Nanobody mutations against a cyanobacterial class A beta-lactamase domain

A surface that mixes exposed hydrocarbon with polar side chains poses a double problem: a binder has to cover the greasy parts while replacing the water it strips from the polar ones. Here a 121-residue nanobody faces such a site on a class A beta-lactamase catalytic domain-containing protein from Cyanophyceae. Nothing is measured at the bench; the structures are computed, and each effect is judged from the predicted interface.

Target sequence: MRGNDPKNPIRNKIITEQAARLMYEIITGQAISPESSQEMRYYLNRINMMQDGSWKNIDPDQGQGHFNPIKGFFGEYFANSDPKNIKEFASKAGWTSDSRSEVAYINDGQVAYILAVFTQDATYAQNWQIFPKISELVYQKMQQIHLKYNTP

Starting nanobody: QVQLQESGGGLVQAGGSLRLSCAASGTTVSTNINGWYRQAPGKEREFVAAINSNGITAYADSVKGRFTISRDNAKNTVYLQMNSLKPEDTAVYYCAVIKNDGYTGKEKYYWGQGTQVTVSS

This is the structural model for those sequences.
């Protein structure tokens, strides 16, 4: 046991389902109202900074207000591969010394899905490559499923 | 008009190899999903392999590790390299181009005429 909290994937899975459900409600216009959902979707949208490269200019060492929602999170995979192929990327991410969490909606025009990963583990929080790697693996799998089961 | 022409089929002994080609006209292979499907006598057409515009590939479990899909953008041609062929790979192989309708998001399939692959024991 690594710490003072229950670093239990099952507890993180329960929180993850609630976050994924909320993201689903935002994307489908059902969170509070259609207008509120549209506003939340707008503020969560990271596609412009991903596509124009401006996410690289956000330096987390420059103090508060410089949180980078791409670097070390799901969006970094897309930003470093071919971000022009992504039609929408909405996300909310958080990071502390012993936690790293993100919920995102990804749509590339052929597949659309919600990915939520919540961890409370210093190893995951300190390894900036884990979330981008999860993002890559899930995206590749979602694309493969689409290719394999998309039949006339 | 999208037209697809398969070639490279034939008779081969088990354990052998073939490379199928699908020459496309009226569309650009690099911007679409390209796929290979096959149909054995008395069976439904089944998925074999596909590649999307991002270069991500997928394979049926029965061919994974033996077949490789690829494309040559300069020749506007899609390939299926088939190694370690088995009698159960015997089928008519069809190439397909799958185009996404940007307004509806629906995918439209365009098919070739097929090429016969026969694997003898």

Numbering is sequential along each chain, with no antibody scheme. At the outset, binder I33, F47, A50, N52 and A58 gather around L147 on a target helix, and binder D61 forms a salt bridge with target K148. CDR3 reaches the target's C-terminal tail. All mutations are in the binder, and each candidate is compared with the parent sequence, the best design up to that point.

1. N52G+I98G+E107D is predicted to diminish binding. Glycine at CDR2 position 52 gives up the hydrogen bond to target Q143 and most of the contact with L147, and binder N54 loses its bond to target N85. In CDR3, the shorter aspartate still bonds to target H146 but no longer to N150, while position 98 has no lasting contact either way. The lost bonds are a plausible cause, but the mutations cannot be judged separately.

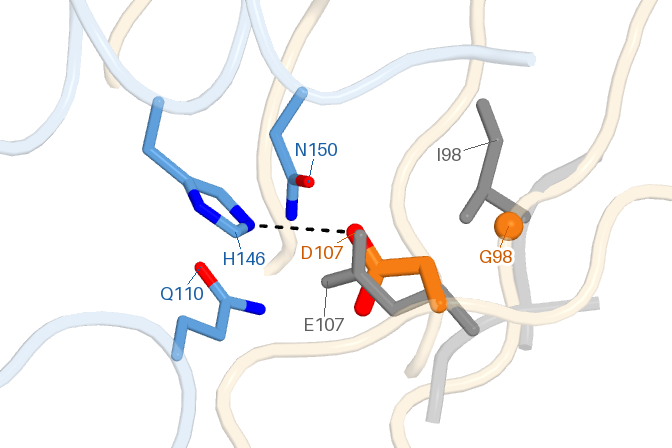
E107D and I98G near target Q110, H146 and N150, with old side chains gray, new ones orange and target residues blue. Here and below, any dashes link polar atoms that lie close in one sampled model; some don't hold up in repeat predictions, and the text doesn't count them.

2. E107Q on its own is also predicted to diminish binding. Glutamine keeps the hydrogen bond to target N150 but loses the one to H146, the reverse of aspartate. This suggests that bridging the two takes both the length of glutamate and its carboxylate.

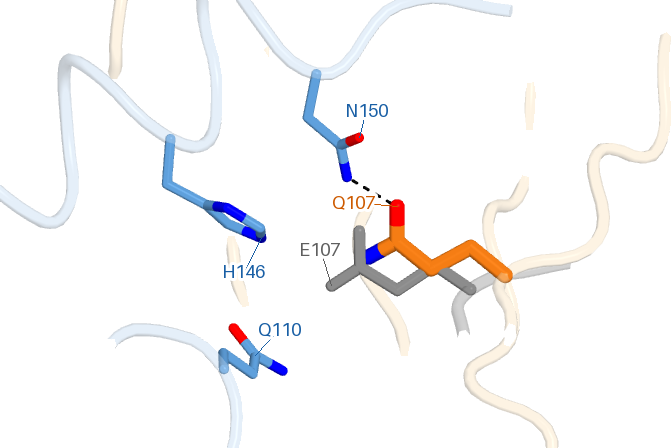
E107Q with target Q110, H146 and N150.

3. Y59E is predicted to boost binding and enters the parent sequence. This CDR2 residue only grazes target K148, before and after. Around it, binder N54 gains a hydrogen bond to target Q143, A58 meets K148, I56 trades Y139 for Q144, and the T57 backbone loses its bond to Q144. A negative charge near the lysine may help, or the loop may sit better, but no direct contact explains the gain.

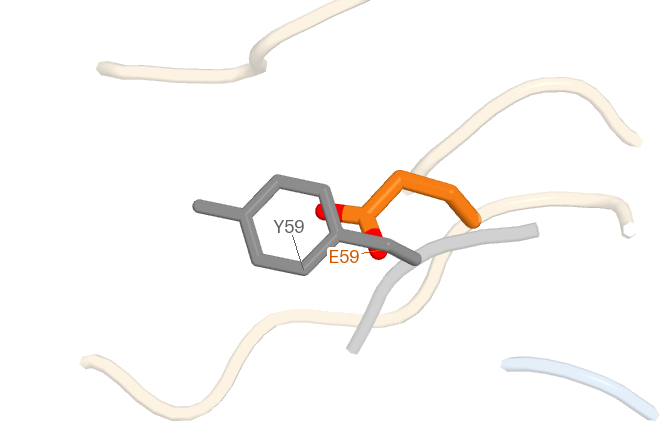
Y59E, with no target residue close enough to be drawn.

4. With A58Q, predicted binding is sharply diminished. The CDR2 alanine lies against target Q144, L147 and K148, whereas the glutamine variant cannot be placed reliably on the target. A methyl group probably fills the available room against the helix.

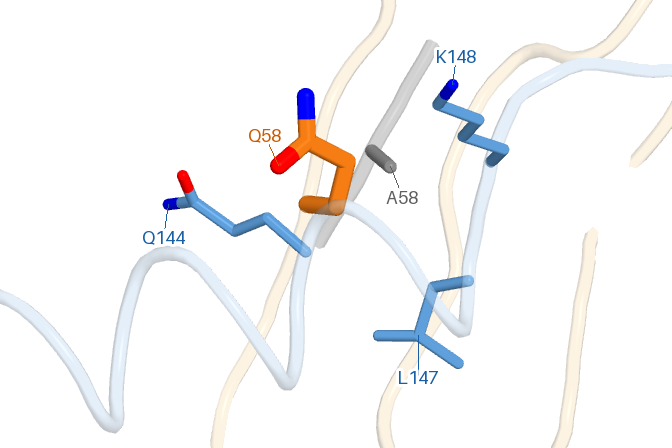
A58Q with target Q144, L147 and K148.

5. Y109W is predicted to boost binding, and it is carried forward. The CDR3 tyrosine hydrogen-bonds to the backbone of target N150 and rests on P152. Tryptophan gives up that bond and spreads across N150, T151 and P152, while binder W111 leaves P152 and A58 leaves K148. The broader ring seems worth more here than the hydroxyl, consistent with the affinity of aromatic faces for proline in general.

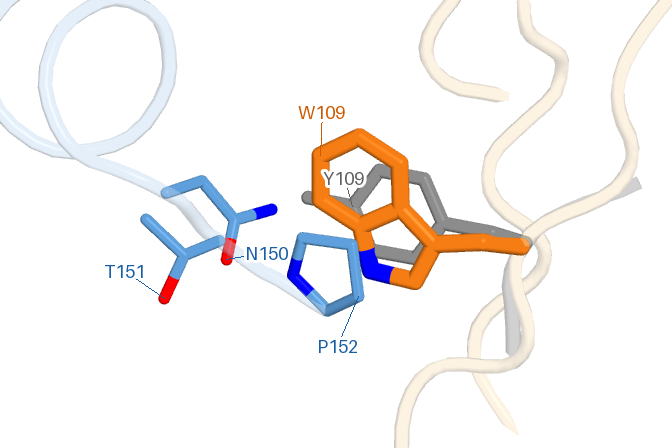
Y109W with target N150, T151 and P152.

6. A58N is predicted to diminish binding severely. The alanine's contacts with target Q144 and L147 give way to a complex too uncertain to interpret. Asparagine is shorter than glutamine, yet it too is probably too bulky or too polar to lie against the leucine.

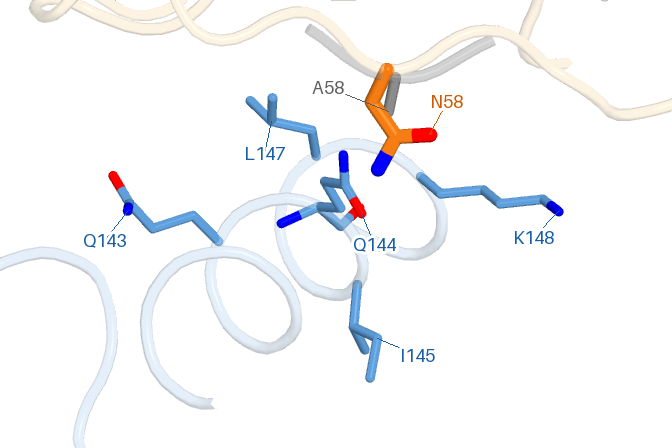
A58N laid onto the earlier design's pose, with target Q143, Q144, I145, L147 and K148.

7. N52F is expected to diminish binding greatly. Asparagine both hydrogen-bonds to target Q143 and touches L147; with phenylalanine, no dependable arrangement emerges. The ring might seem a natural partner for leucine, but it cannot make that bond and likely crowds the helix.

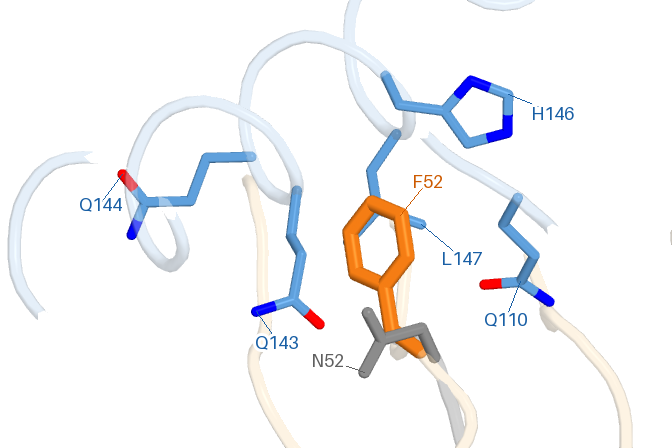
N52F laid onto the earlier design's pose, with target Q110, Q143, Q144, H146 and L147.

8. For I33A+I51K+I56N, the prediction is heavily diminished binding. In the parent sequence, I33 of CDR1 contacts target Q110 and L147, while in CDR2 I51 brushes L147 and I56 lies against Q143. The variant has no reliable binding geometry. Stripping out hydrocarbon and adding a charge where the side chain may point into the nanobody's core could each be responsible.

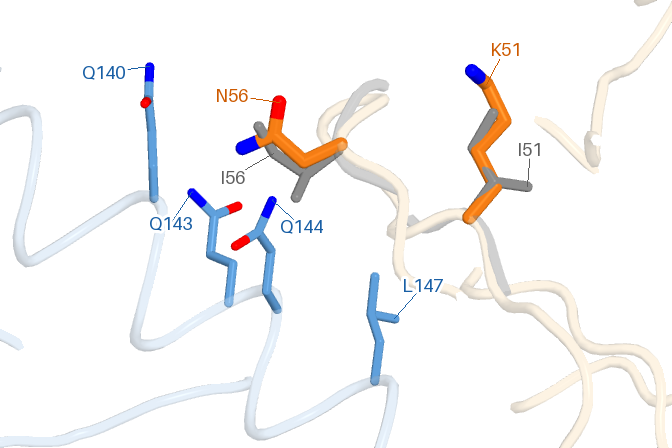
I56N and I51K laid onto the earlier design's pose, with target Q140, Q143, Q144 and L147.

9. I33M+A50Q+I98R is likewise predicted to diminish binding by a wide margin. Binder I33 and A50 both border target L147, and I98 only skims N150. The variant's placement is uncertain, so its contacts cannot be read. Crowding around the leucine is a reasonable guess, without singling out any mutation.

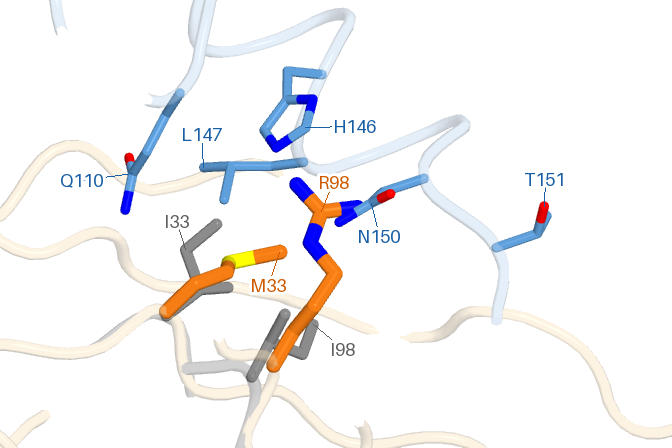
I33M and I98R laid onto the earlier design's pose, with target Q110, H146, L147, N150 and T151.

10. I51V+N52L+N100R brings a steep predicted drop in binding. Binder I51 has only marginal contact with target L147, but N52 hydrogen-bonds to target Q143, and N100 of CDR3 to the backbone of target G109. No trustworthy complex is found. Leucine, like glycine and phenylalanine, lacks the amide at position 52, although the long arginine could also be at fault.

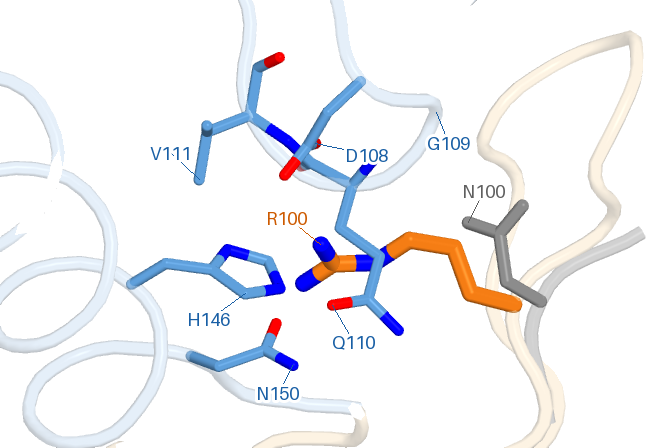
N100R laid onto the earlier design's pose, with target D108, G109, Q110, V111, H146 and N150.

11. I33L alone is predicted to diminish binding drastically. Isoleucine touches target Q110 and L147, yet its isomer yields no convincing complex. Since size and hydrophobicity hardly change, the beta-branched shape probably matters, for the fit or for the local backbone. Alanine and methionine lack that branch too.

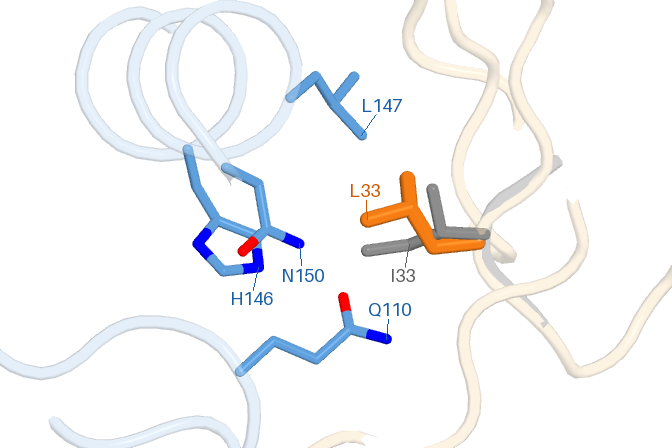
I33L laid onto the earlier design's pose, with target Q110, H146, L147 and N150.

12. I51L leaves predicted binding essentially unchanged and is not kept. Either side chain just grazes target L147, and binder I56 picks up a contact with target Q140 to no evident benefit. The swap that is so costly at position 33 is tolerated here, presumably because this residue contributes little to the interface.

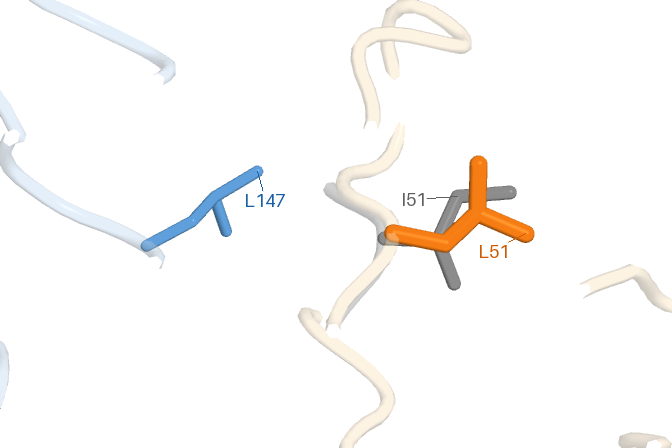
I51L with target L147.

13. N54G+I56S+N100T is predicted to diminish binding substantially. The parent sequence has hydrogen bonds from binder N54 to target Y139 and Q143 and from N100 to the target G109 backbone, with I56 lying against Q143. The variant does not settle into a credible position. Shrinking both CDR2 side chains may leave the helix poorly held, though no mutation is isolated.

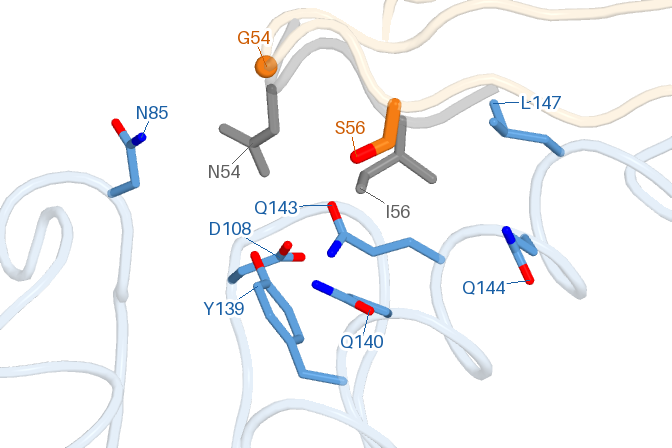
I56S and N54G laid onto the earlier design's pose, with target N85, D108, Y139, Q140, Q143, Q144 and L147.

14. S53Q+N100T+G105L is predicted to boost binding and becomes the parent sequence. Binder positions 53 (CDR2) and 105 (CDR3) previously made no lasting contact. Now Q53 hydrogen-bonds to the target D108 backbone, lies against Q110 and bonds to it through its own backbone, while L105 covers target G109, Q110 and A112. Binder T100 exchanges the bond to G109 for contact with Q110. The backbones of binder T31 and G102 gain bonds to target Q110 and N107 respectively, and A58 loses Q144. Wider coverage of this target loop likely explains the gain, which belongs to the set as a whole. N100T, shared with the previous candidate, is evidently acceptable in this company.

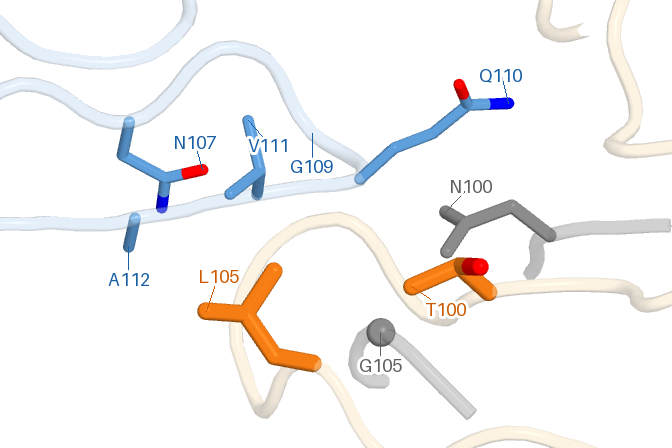
G105L and N100T with target N107, G109, Q110, V111 and A112.

15. Under N32D+Q53F+T100D, binding is predicted to be greatly diminished. Binder N32 of CDR1 brushes target Q110, Q53 engages D108 and Q110, and T100 rests against Q110. The variant gives no reliable complex. Phenylalanine cannot make the side-chain bond to the D108 backbone, and the new carboxylates may be unwelcome near that acidic residue; either could account for the result.

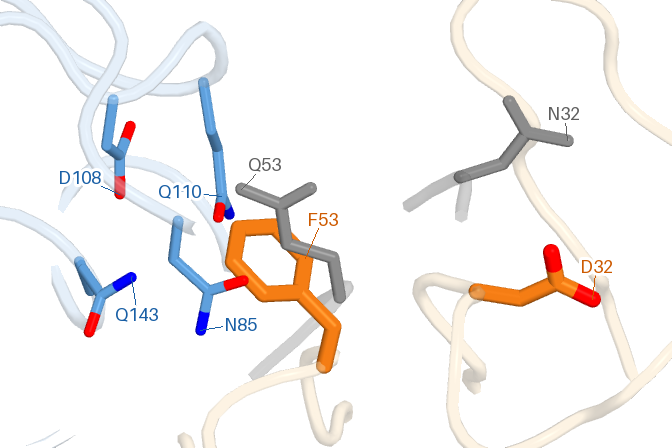
Q53F and N32D laid onto the earlier design's pose, with target N85, D108, Q110 and Q143.

16. N54M is predicted to diminish binding. Methionine touches target D82, N85 and Y139 but forfeits the asparagine's hydrogen bonds to Y139 and Q143. Binder N52 gains a bond to Y139, Q53 shifts from target Q110 to N85, and L105 loses target G109. The new contacts apparently fail to repay the lost bonds and the looser hold on the loop.

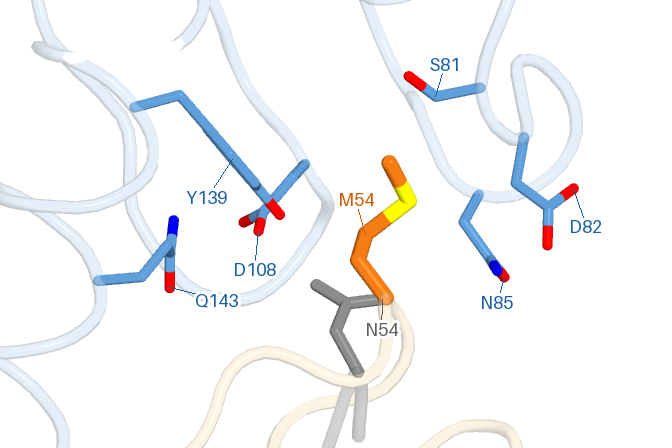
N54M with target S81, D82, N85, D108, Y139 and Q143.

17. I56R is predicted to diminish binding markedly. Isoleucine lies against target Q143, whereas the arginine variant cannot be positioned with confidence. Together with the candidates carrying asparagine or serine here, this suggests a need for a compact nonpolar side chain, even opposite a polar residue.

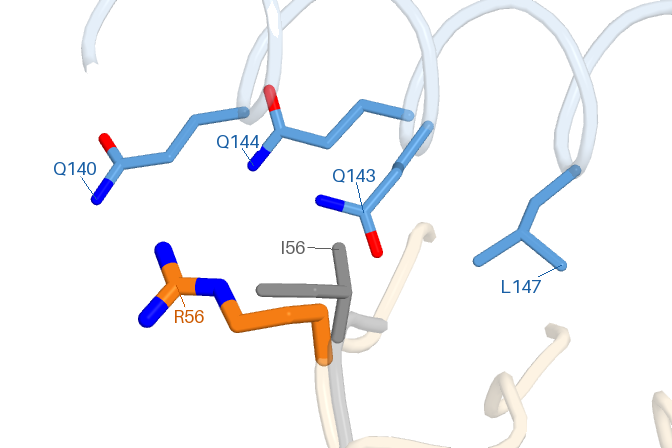
I56R laid onto the earlier design's pose, with target Q140, Q143, Q144 and L147.

The best design overall is candidate 14, which carries S53Q+Y59E+N100T+G105L+Y109W. Its interface is modelled with confidence, and its predicted binding is far better than that of the starting nanobody.

Final nanobody: QVQLQESGGGLVQAGGSLRLSCAASGTTVSTNINGWYRQAPGKEREFVAAINQNGITAEADSVKGRFTISRDNAKNTVYLQMNSLKPEDTAVYYCAVIKTDGYTLKEKWYWGQGTQVTVSS

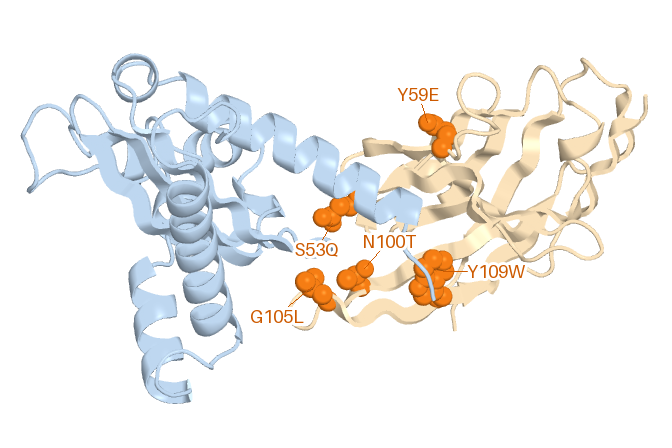
The whole final complex, with the target pale blue, the binder pale orange and side chains that differ from the start as orange spheres.

The predictions favor a close, largely nonpolar fit around target L147, supplied by binder I33, F47, A50 and A58. The clearest preferences are for isoleucine at 33, a small residue at 58 and isoleucine at 56, beside target Q143. Around this core they favor well-matched polar groups: binder N52 and N54 for target Q143 and Y139, and binder E107 for target H146 and N150. The salt bridge from binder D61 to target K148 persists but is never tested, and binder E59 helps for reasons that remain unclear.

The predicted gains in direct contact come at the edges, with a broad aromatic at binder 109 over target N150 to P152, and binder Q53, T100 and L105 together along the target loop around Q110. The changes to avoid are adding bulk or polarity beside target L147, putting a charged side chain at binder 56, swapping the hydrogen-bonding asparagines for hydrophobic residues, and assuming that conservative mutations such as I33L or E107Q are harmless.